The target is a bacterial HIT family protein.

Target sequence: MKTFGNFDPRSIVAEDDLFTLIWDKYPVSPGHLLIVVKRPVARFQELTDNERSRLMHWMAWSTDHLYSTLQPKPDGINFGLNDGEAAGQTVGQLHFHMIPRYRGDAPDPRGGVRFVLPERARYW

Starting minibinder sequence: MERLKLPGLPEEVSFSQIARFPGLVHYAWFYALRELENAPPESLTEEERAFVRAEWERFEDDELPSPEVLERLLRILVRVQREAERRAQ

The predicted pose of the binder on its target:
């Protein structure tokens, strides 16, 4: 399974015994960060109850962190996980995306995460 | 004071603003390397091409740039983009 290697310490946002938070190496927006599980597991169903609870904590923490520390301040955040190859998982070690959004960063932001299937995303 | 428009942000940001915010550092670094890799070769001097190639190798090795290296990279990008804009007119 492809995993994340060692991280430059300057890329680490925060960490604990279960997760490392890093700035994405290939960010799609300023402040794009990943919540990476330390255990070498790929799929959401493989997480323990403790890991799932901790992931929720880190999602909340990351939300507050991004809104309070980035300048300019984000106007929104997309949250996401690519669970499985069919959903676009390329690095097998489970990692959750936090993608800050800024007013005007897309010509029409409607649909949001629906655009993982672009031909079917519109409901308007 | 040197500034650039990073895609997705509403306003130009200064190099010092980028350096203050680690999330902007990663974004600006990746953006600059990608743009300069795709720039016409004649837009860069031989020394600049070698510098960008070396920085791309550091990127592949997960070695973040020093502030001085990032500033140099951004300065090259701003010049290249301004030249491209003039040619498009």
């Amino acid at each position: 399974m492809k995993t994340f290697g060692n991280f430059d310490p300057r890329s680490i946002v925060a960490e604990d015994d279960l997760f490392t938070l890093i700035w994405d190496k290939y960010p799609v927006s300023p402040g794009h960060l990943l919540i990476v599980v330390k255990r070498p597991v790929a799929r959401f169903q493989e997480l323990t109850d403790n890991e799932r609870s901790r992931l929720m904590h880190w999602m909340a923490w990351s939300t507050d962190h991004l809104y309070s520390t980035l300048q300019p301040k984000p106007d929104g955040i997309n949250f996401g996980l690519n669970d499985g190859e069919a959903a676009g998982q390329t690095v097998g070690q489970l990692h959750f995306h936090m993608i800050p959004r800024y007013r005007g960063d897309a010509p029409d932001p409607r649909g949001g995460v629906r655009f993982v299937l672009p031909e079917r995303a519109r409901y308007w | 004071m040197e500034r650039l428009k990073l895609p997705g942000l509403p306003e130009e940001v200064s190099f010092s603003q980028i350096a203050r915010f680690p999330g902007l550092v990663h974004y600006a670094w990746f953006y600059a390397l990608r743009e300069l890799e795709n720039a016409p070769p004649e837009s860069l001097t031989e020394e600049e091409r070698a510098f960008v190639r070396a920085e791309w190798e550091r990127f592949e090795d997960d070695e973040l740039p020093s502030p001085e290296v990032l500033e140099r990279l951004l300065r090259i990008l701003v010049r290249v983009q301004r030249e491209a804009e003039r040619r498009a007119q």

Nothing here was measured: every structure and every effect on binding is a model's prediction.

## Mutant 1

How does F59H, in the binder's third helix, compare with the starting design, our first reference?

Prediction: F59H ranks higher and becomes the reference. Phe59 rests against target Lys25 and Tyr26 and hydrogen-bonds to Lys25 through its backbone. His59 keeps the packing and uses its side chain to bond to the Lys25 backbone, while binder Glu60 gains a hydrogen bond to Tyr26. A compact ring with polar atoms probably suits this mix of aromatic surface and accessible backbone.

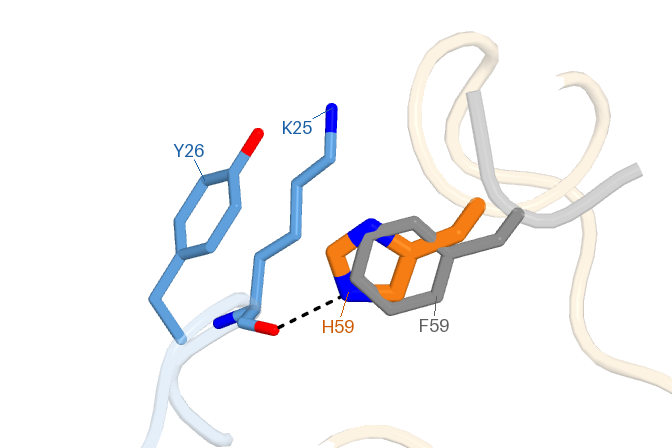
F59H beside target Lys25 and Tyr26, with the old side chain gray, the new one orange and target residues blue. Dashes in these pictures mark polar contacts in a single prediction; a bond that most other predictions lack is treated as absent in the text.

## Mutant 2

What does H59R do at the same position?

Prediction: H59R is strongly disfavored by the calculation, so His59 stays. Arg59 bonds through its backbone to target Lys25 and Tyr26 but no longer packs against them. Binder Asp61 gains a backbone bond to Lys25, whereas Glu60 loses its bond to Tyr26 and Asp62 its salt bridge with Lys25. A long, positive side chain near the target's lysine may unsettle the whole patch.

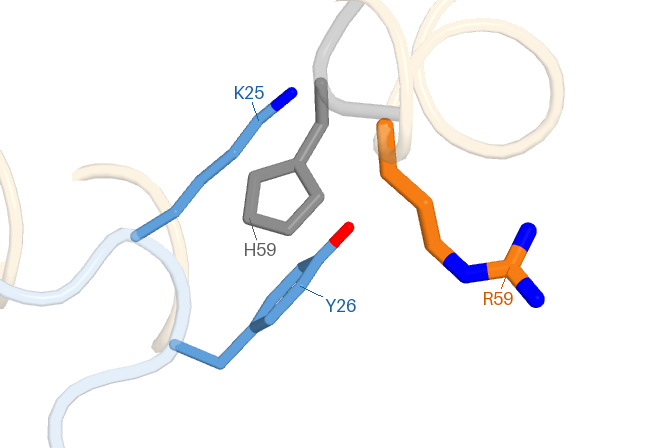
H59R with target Lys25 and Tyr26.

## Mutant 3

How does P22E, in the binder's second helix, fare?

Prediction: P22E ranks about level with the reference and is not adopted. Like the proline, Glu22 lies against target Trp23, and it adds a hydrogen bond to target His65. The new bond may only repay the cost of drawing a charged group away from water.

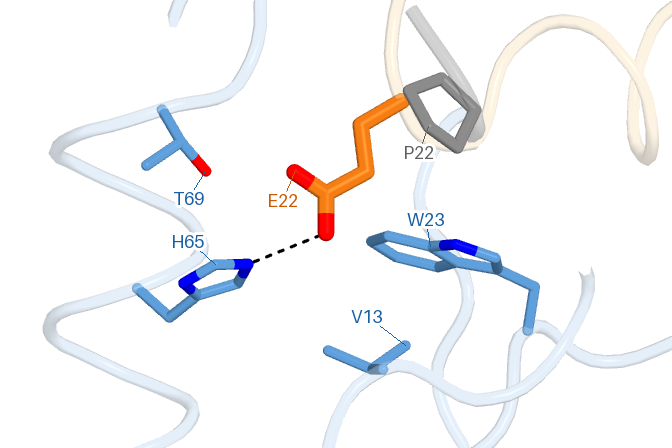
P22E with target Val13, Trp23, His65 and Thr69.

## Mutant 4

What follows from combining G8Y/H26T/H59W?

Prediction: This mutant is expected to be a much weaker binder and is set aside. Tyr8 reaches target Asp105, which the loop glycine only grazed. In the second helix, Thr26 still touches target Trp23 but loses the histidine's packing and hydrogen bond with target Ser11. Trp59 retains the contacts of His59, though neighboring Glu60 loses its bonds to target Lys25 and Tyr26. Either loss could matter, and the changes cannot be separated.

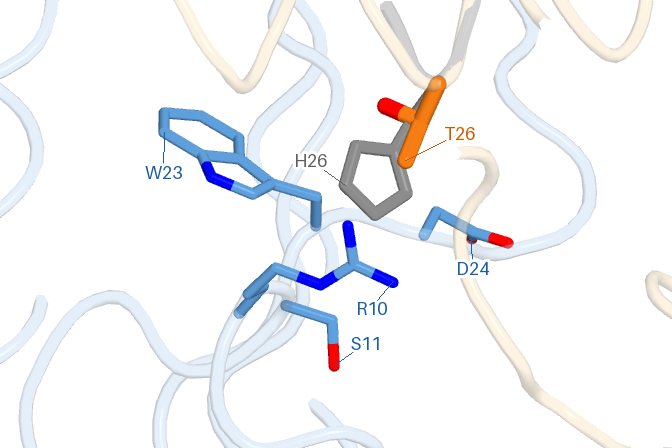
H26T with target Arg10, Ser11, Trp23 and Asp24.

## Mutant 5

Where does G8R/H59M/E60R stand against the reference?

Prediction: It ranks far lower and is dropped. Arg8 gains a hydrogen bond to the backbone of target Asp105. Met59, however, gives up the ring's packing and side-chain bond with target Lys25, and Arg60 loses the bond to target Tyr26. Reversing a charge near Lys25 plausibly adds to the cost, although no single change can be blamed.

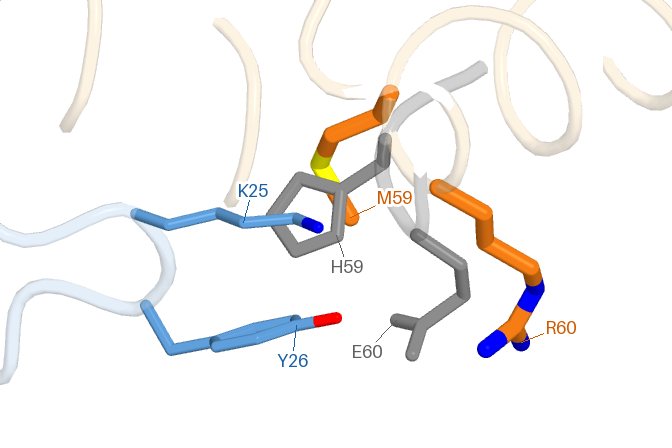
H59M/E60R with target Lys25 and Tyr26.

## Mutant 6

What is the effect of F21N, in the loop just before the second helix?

Prediction: Predicted affinity is higher, and F21N joins the reference. Phe21 leans on target Gln71, whereas Asn21 only skims target Thr69, Leu70 and Gln71. The contacts do not explain the gain, but a small amide may be more comfortable than a large hydrophobic ring at this partly polar site.

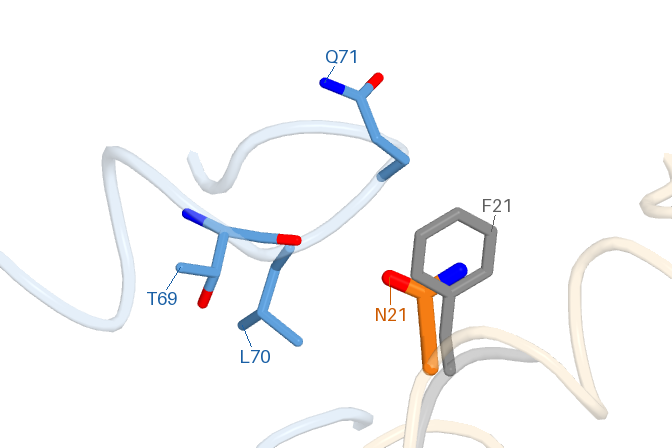
F21N with target Thr69, Leu70 and Gln71.

## Mutant 7

How does the calculation treat R3T, near the binder's N-terminus?

Prediction: R3T is computed to be roughly neutral, and the reference stands. Neither arginine nor threonine at this loop position makes lasting contact with the target, which fits the indifference to size and charge.

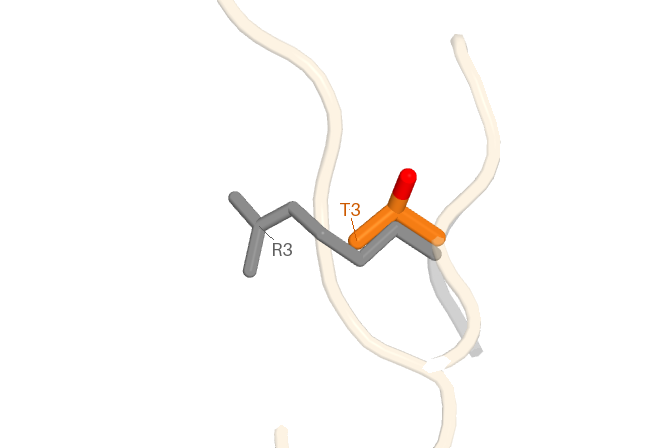
R3T, with no target residue near enough to draw.

## Mutant 8

What happens with Y27W/L64I?

Prediction: The pair is disfavored by the calculation and is not kept. In the second helix, Trp27 covers the same target loop as the tyrosine: Pro27, Val28, Ser29 and Pro30. Binder loop residue Ile64 stays against target Arg10 but trades a backbone hydrogen bond to target Asp8 for packing. The larger ring or the branching near the backbone may fit less well.

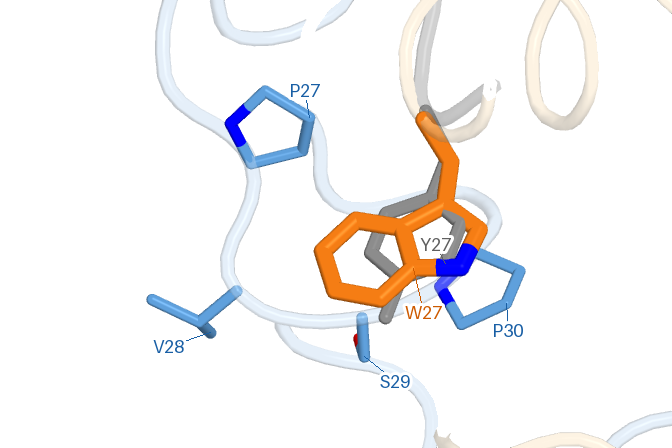
Y27W with target Pro27, Val28, Ser29 and Pro30.

## Mutant 9

How does the binder respond to L24Q/Y27R/E60I?

Prediction: Its predicted affinity is far lower, and the changes are discarded. The model cannot place this mutant reliably, so its contacts are unknown. In the reference, binder Leu24 and Tyr27 meet the target around Pro30, and Glu60 bonds to target Lys25 and Tyr26. Polar and charged replacements probably make a poor cover for a proline-rich loop, though E60I may contribute too.

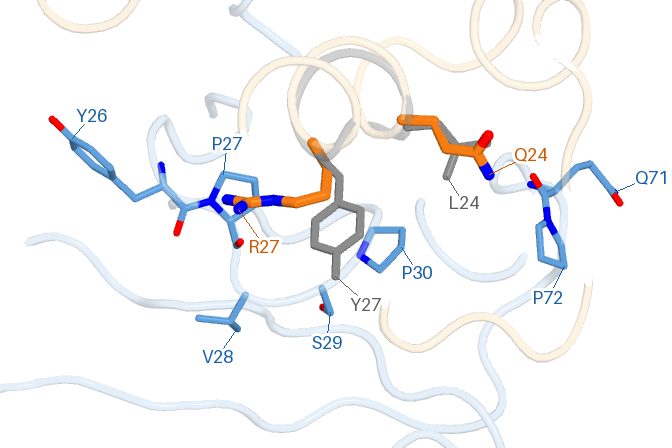
L24Q/Y27R laid onto the reference's pose, with target Tyr26 through Pro30, Gln71 and Pro72.

## Mutant 10

What does F30E, in the second helix, do?

Prediction: F30E is computed to be unfavorable, so Phe30 remains. Both side chains lie against target Tyr26 and Pro27. Those rings offer a largely nonpolar surface, which likely suits a phenyl group better than a carboxylate that finds no bonding partner.

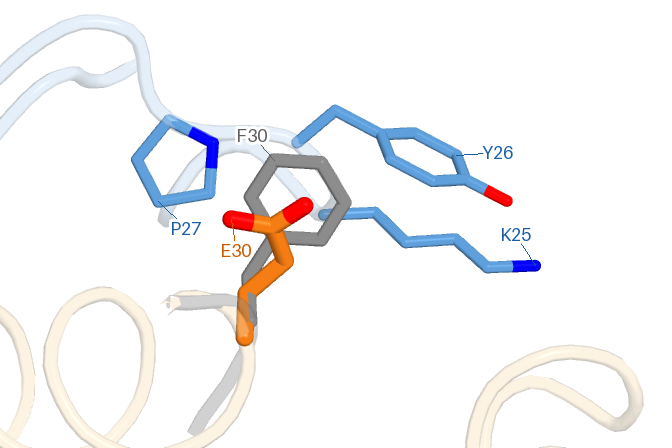
F30E with target Lys25, Tyr26 and Pro27.

## Mutant 11

How does the combination R3T/P22E/E63I fare?

Prediction: It is expected to be a stronger binder, and all three changes carry forward. Glu22 keeps the packing on target Trp23 and now forms a salt bridge with target Arg10, while binder Leu64 loses its backbone bond to that arginine. Thr3 has no steady target contact, nor does Ile63, which replaces a loop glutamate that brushed target Asp8.

The salt bridge may help, as may removing a negative charge near Asp8. Neither can take sole credit: R3T and P22E were each neutral alone, the latter on an earlier reference, and E63I is not isolated.

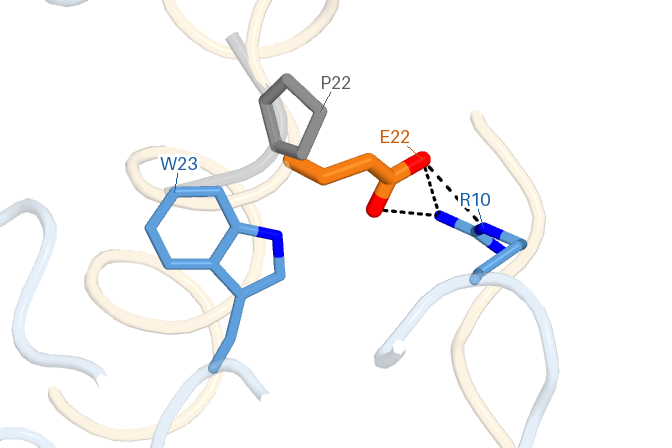
P22E with target Arg10 and Trp23.

## Mutant 12

Where does P10G/E60F/L64Q rank?

Prediction: It ranks lower, leaving the reference in place. Gly10 loses the proline's faint touch on target Pro72 and may loosen the binder's loop. Phe60 cannot make the glutamate's hydrogen bond to target Tyr26, and Gln64 keeps target Arg10 but leaves Asp8. Binder Asp62 also loses its salt bridge with target Lys25, so the cost may be spread over several sites.

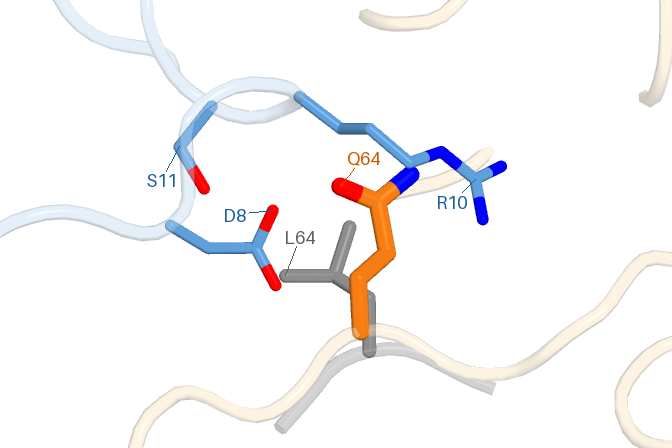
L64Q with target Asp8, Arg10 and Ser11.

## Mutant 13

What comes of introducing two lysines, G23K/I63K?

Prediction: The calculation strongly disfavors the pair, and neither is kept. Gly23, in the second helix, scarcely meets target Trp23 and Gly31, while Lys23 presses against Trp23, Thr69 and Leu70. Nearby, binder Asn21 loses the hydrogen bond it makes in the reference to the Thr69 backbone, and Glu22 loses its Arg10 salt bridge and Trp23 packing. Lys63 merely grazes target Asp8, so crowding at position 23 seems the likelier cause, though the pair cannot prove it.

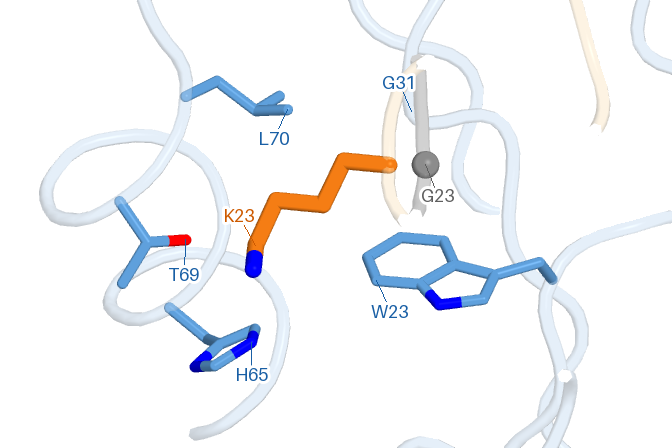
G23K with target Trp23, Gly31, His65, Thr69 and Leu70.

## Mutant 14

How does Y27F/F30L/E60L compare with the reference?

Prediction: This mutant is expected to be a weaker binder and is dropped. Phe27 preserves the tyrosine's packing from target Pro27 to Pro30. Leu30 still touches target Tyr26 but misses Pro27, and Leu60 loses the hydrogen bond to Tyr26. Thinner coverage of this target loop is a plausible reason, although the missing hydroxyl at binder position 27 could also matter.

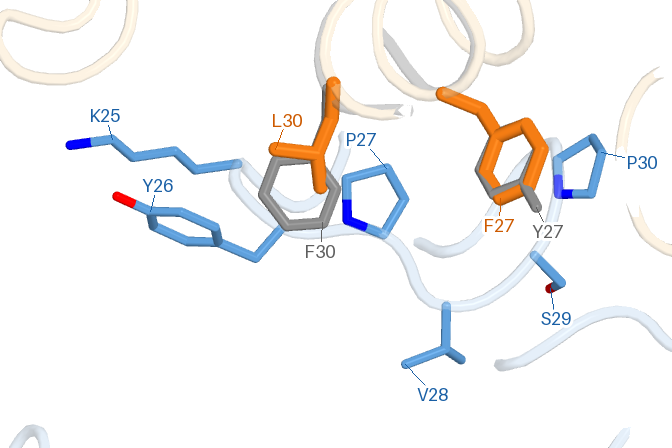
Y27F/F30L with target Lys25 through Pro30.

## Mutant 15

What is the effect of S43A, in a binder loop?

Prediction: Predicted affinity is essentially unchanged, and Ser43 stays. Neither residue has a steady target partner, so removing the hydroxyl takes nothing evident from the interface.

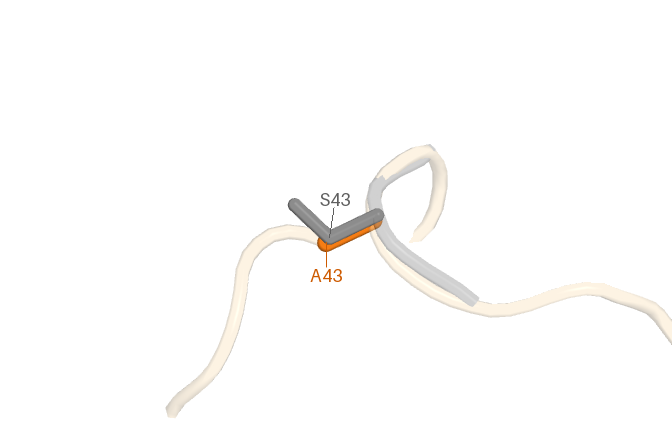
S43A, with no target residue close enough to show.

## Mutant 16

What is the effect of L77A, in the binder's fourth helix?

Prediction: L77A is computed to be unfavorable and is not adopted. Neither leucine nor alanine holds a target contact here, yet the interface shifts. Binder Glu22 loses its packing and salt bridge with target Arg10, while Leu64 gains backbone bonds to target Asp8 and Arg10, and Asn21 meets target Leu70. Leu77 may support the fold that positions these residues.

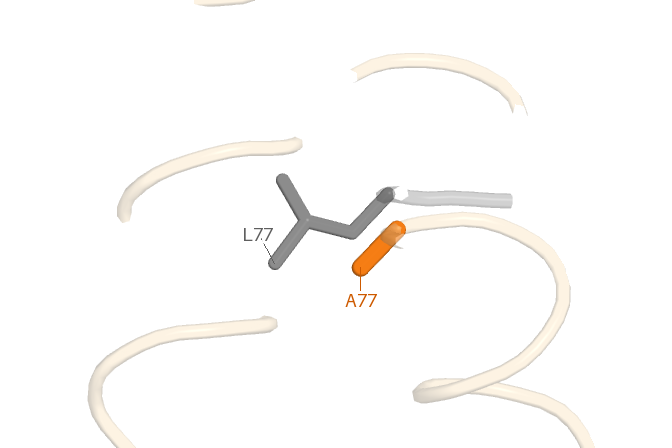
L77A, with no target residue within drawing range.

## Mutant 17

How does E60A/D62E fare?

Prediction: It ranks lower, and the reference holds. Ala60 keeps the backbone bond to target Lys25 but loses the side-chain bond to target Tyr26. In the adjoining binder loop, Glu62 retains the aspartate's packing and salt bridge with Lys25. The cost could come from the lost bond, less negative charge near the lysine, or a longer side chain to hold still.

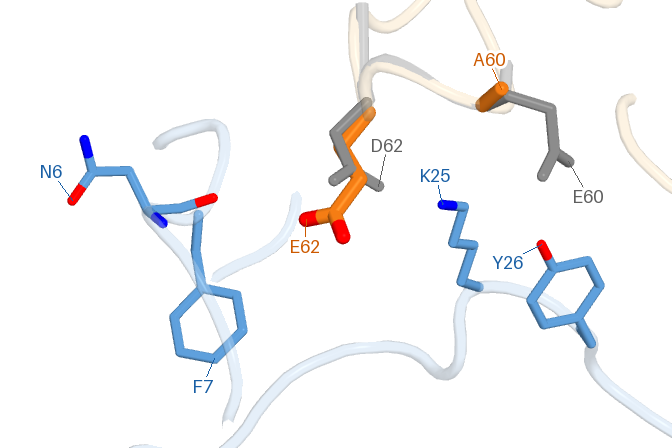
E60A/D62E with target Asn6, Phe7, Lys25 and Tyr26.

## Mutant 18

What happens with V13I/W56L?

Prediction: The pair is favored by the calculation and becomes the reference. Loop residue Val13 lightly touches target Pro72, and Ile13 brushes Gln71 as well. Position 56, in the third helix, has no steady target contact before or after. Elsewhere, binder Leu24 gains packing on target Leu70 and His59 a backbone bond to target Lys25, while Glu60 loses its bond to target Tyr26. The binder may be seated a little differently, but which change is responsible is unresolved.

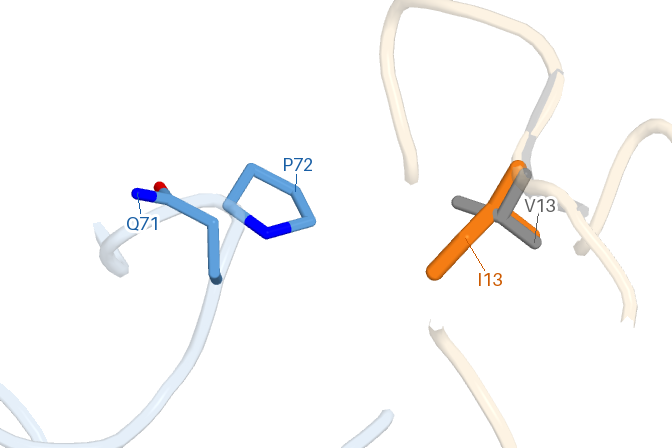
V13I with target Gln71 and Pro72.

## Mutant 19

What does G23T do in the second helix?

Prediction: Predicted affinity is much lower, so Gly23 stays. Thr23 settles against target Trp23 and Leu70, but its binder neighbors lose their hold: Asn21 on the Thr69 backbone, Glu22 on Trp23 and Leu24 on Leu70. New bonds from binder Asp62 and Leu64 to target Asp8 do not make up for this. Together with the lysine mutant, this suggests that glycine lets the helix approach more closely than either side chain allows.

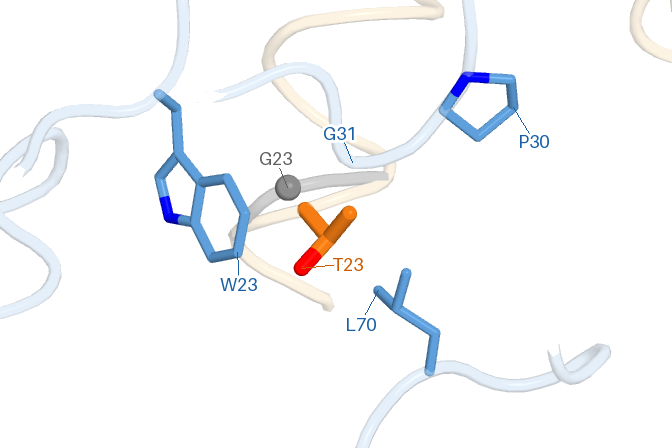
G23T with target Trp23, Pro30, Gly31 and Leu70.

## The resulting design

Mutant 18 is the best design overall. It carries R3T/V13I/F21N/P22E/W56L/F59H/E63I, ranks far higher than the start and has a confidently predicted interface.

Final sequence: METLKLPGLPEEISFSQIARNEGLVHYAWFYALRELENAPPESLTEEERAFVRAELERHEDDILPSPEVLERLLRILVRVQREAERRAQ

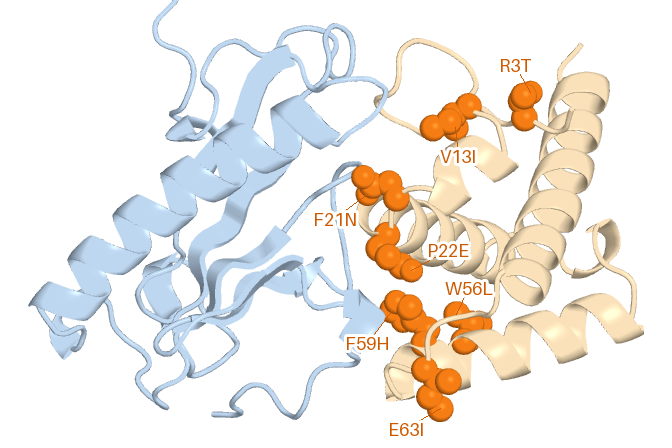
The whole final complex, with the target pale blue, the binder pale orange and side chains that differ from the start as orange spheres.

## What this target wants

The predictions favor aromatic rings over the target loop from Tyr26 to Pro30, supplied by binder Tyr27 and Phe30. Leucines add nonpolar packing nearby: Leu9 on target Pro30, Pro72 and Tyr102, and Leu24 on target Leu70. Around target Trp23, they favor glycine at binder position 23, flanked by polar residues with partners: Asn21 for the target's Thr69 backbone, Glu22 for its Arg10 and His26 for its Ser11.

At target Lys25 and Tyr26, the preferred arrangement is a compact, hydrogen-bonding ring at binder position 59, supported by acidic Glu60 and Asp62. Every mutant replacing Glu60 ranks lower, but always alongside other changes, and the final design does without its bond to Tyr26. Binder Leu64 packs against target Asp8 and Arg10, and the backbone of Pro65 bonds to that arginine.

The calculations argue against added bulk at binder position 23, an acid at 30, arginine at 59 and trimming Leu77 to alanine, even though that leucine lies off the interface. Less certainly, they disfavor glutamine at 24 together with arginine at 27. Extra contacts tend not to be favored when they displace those that neighboring residues already make.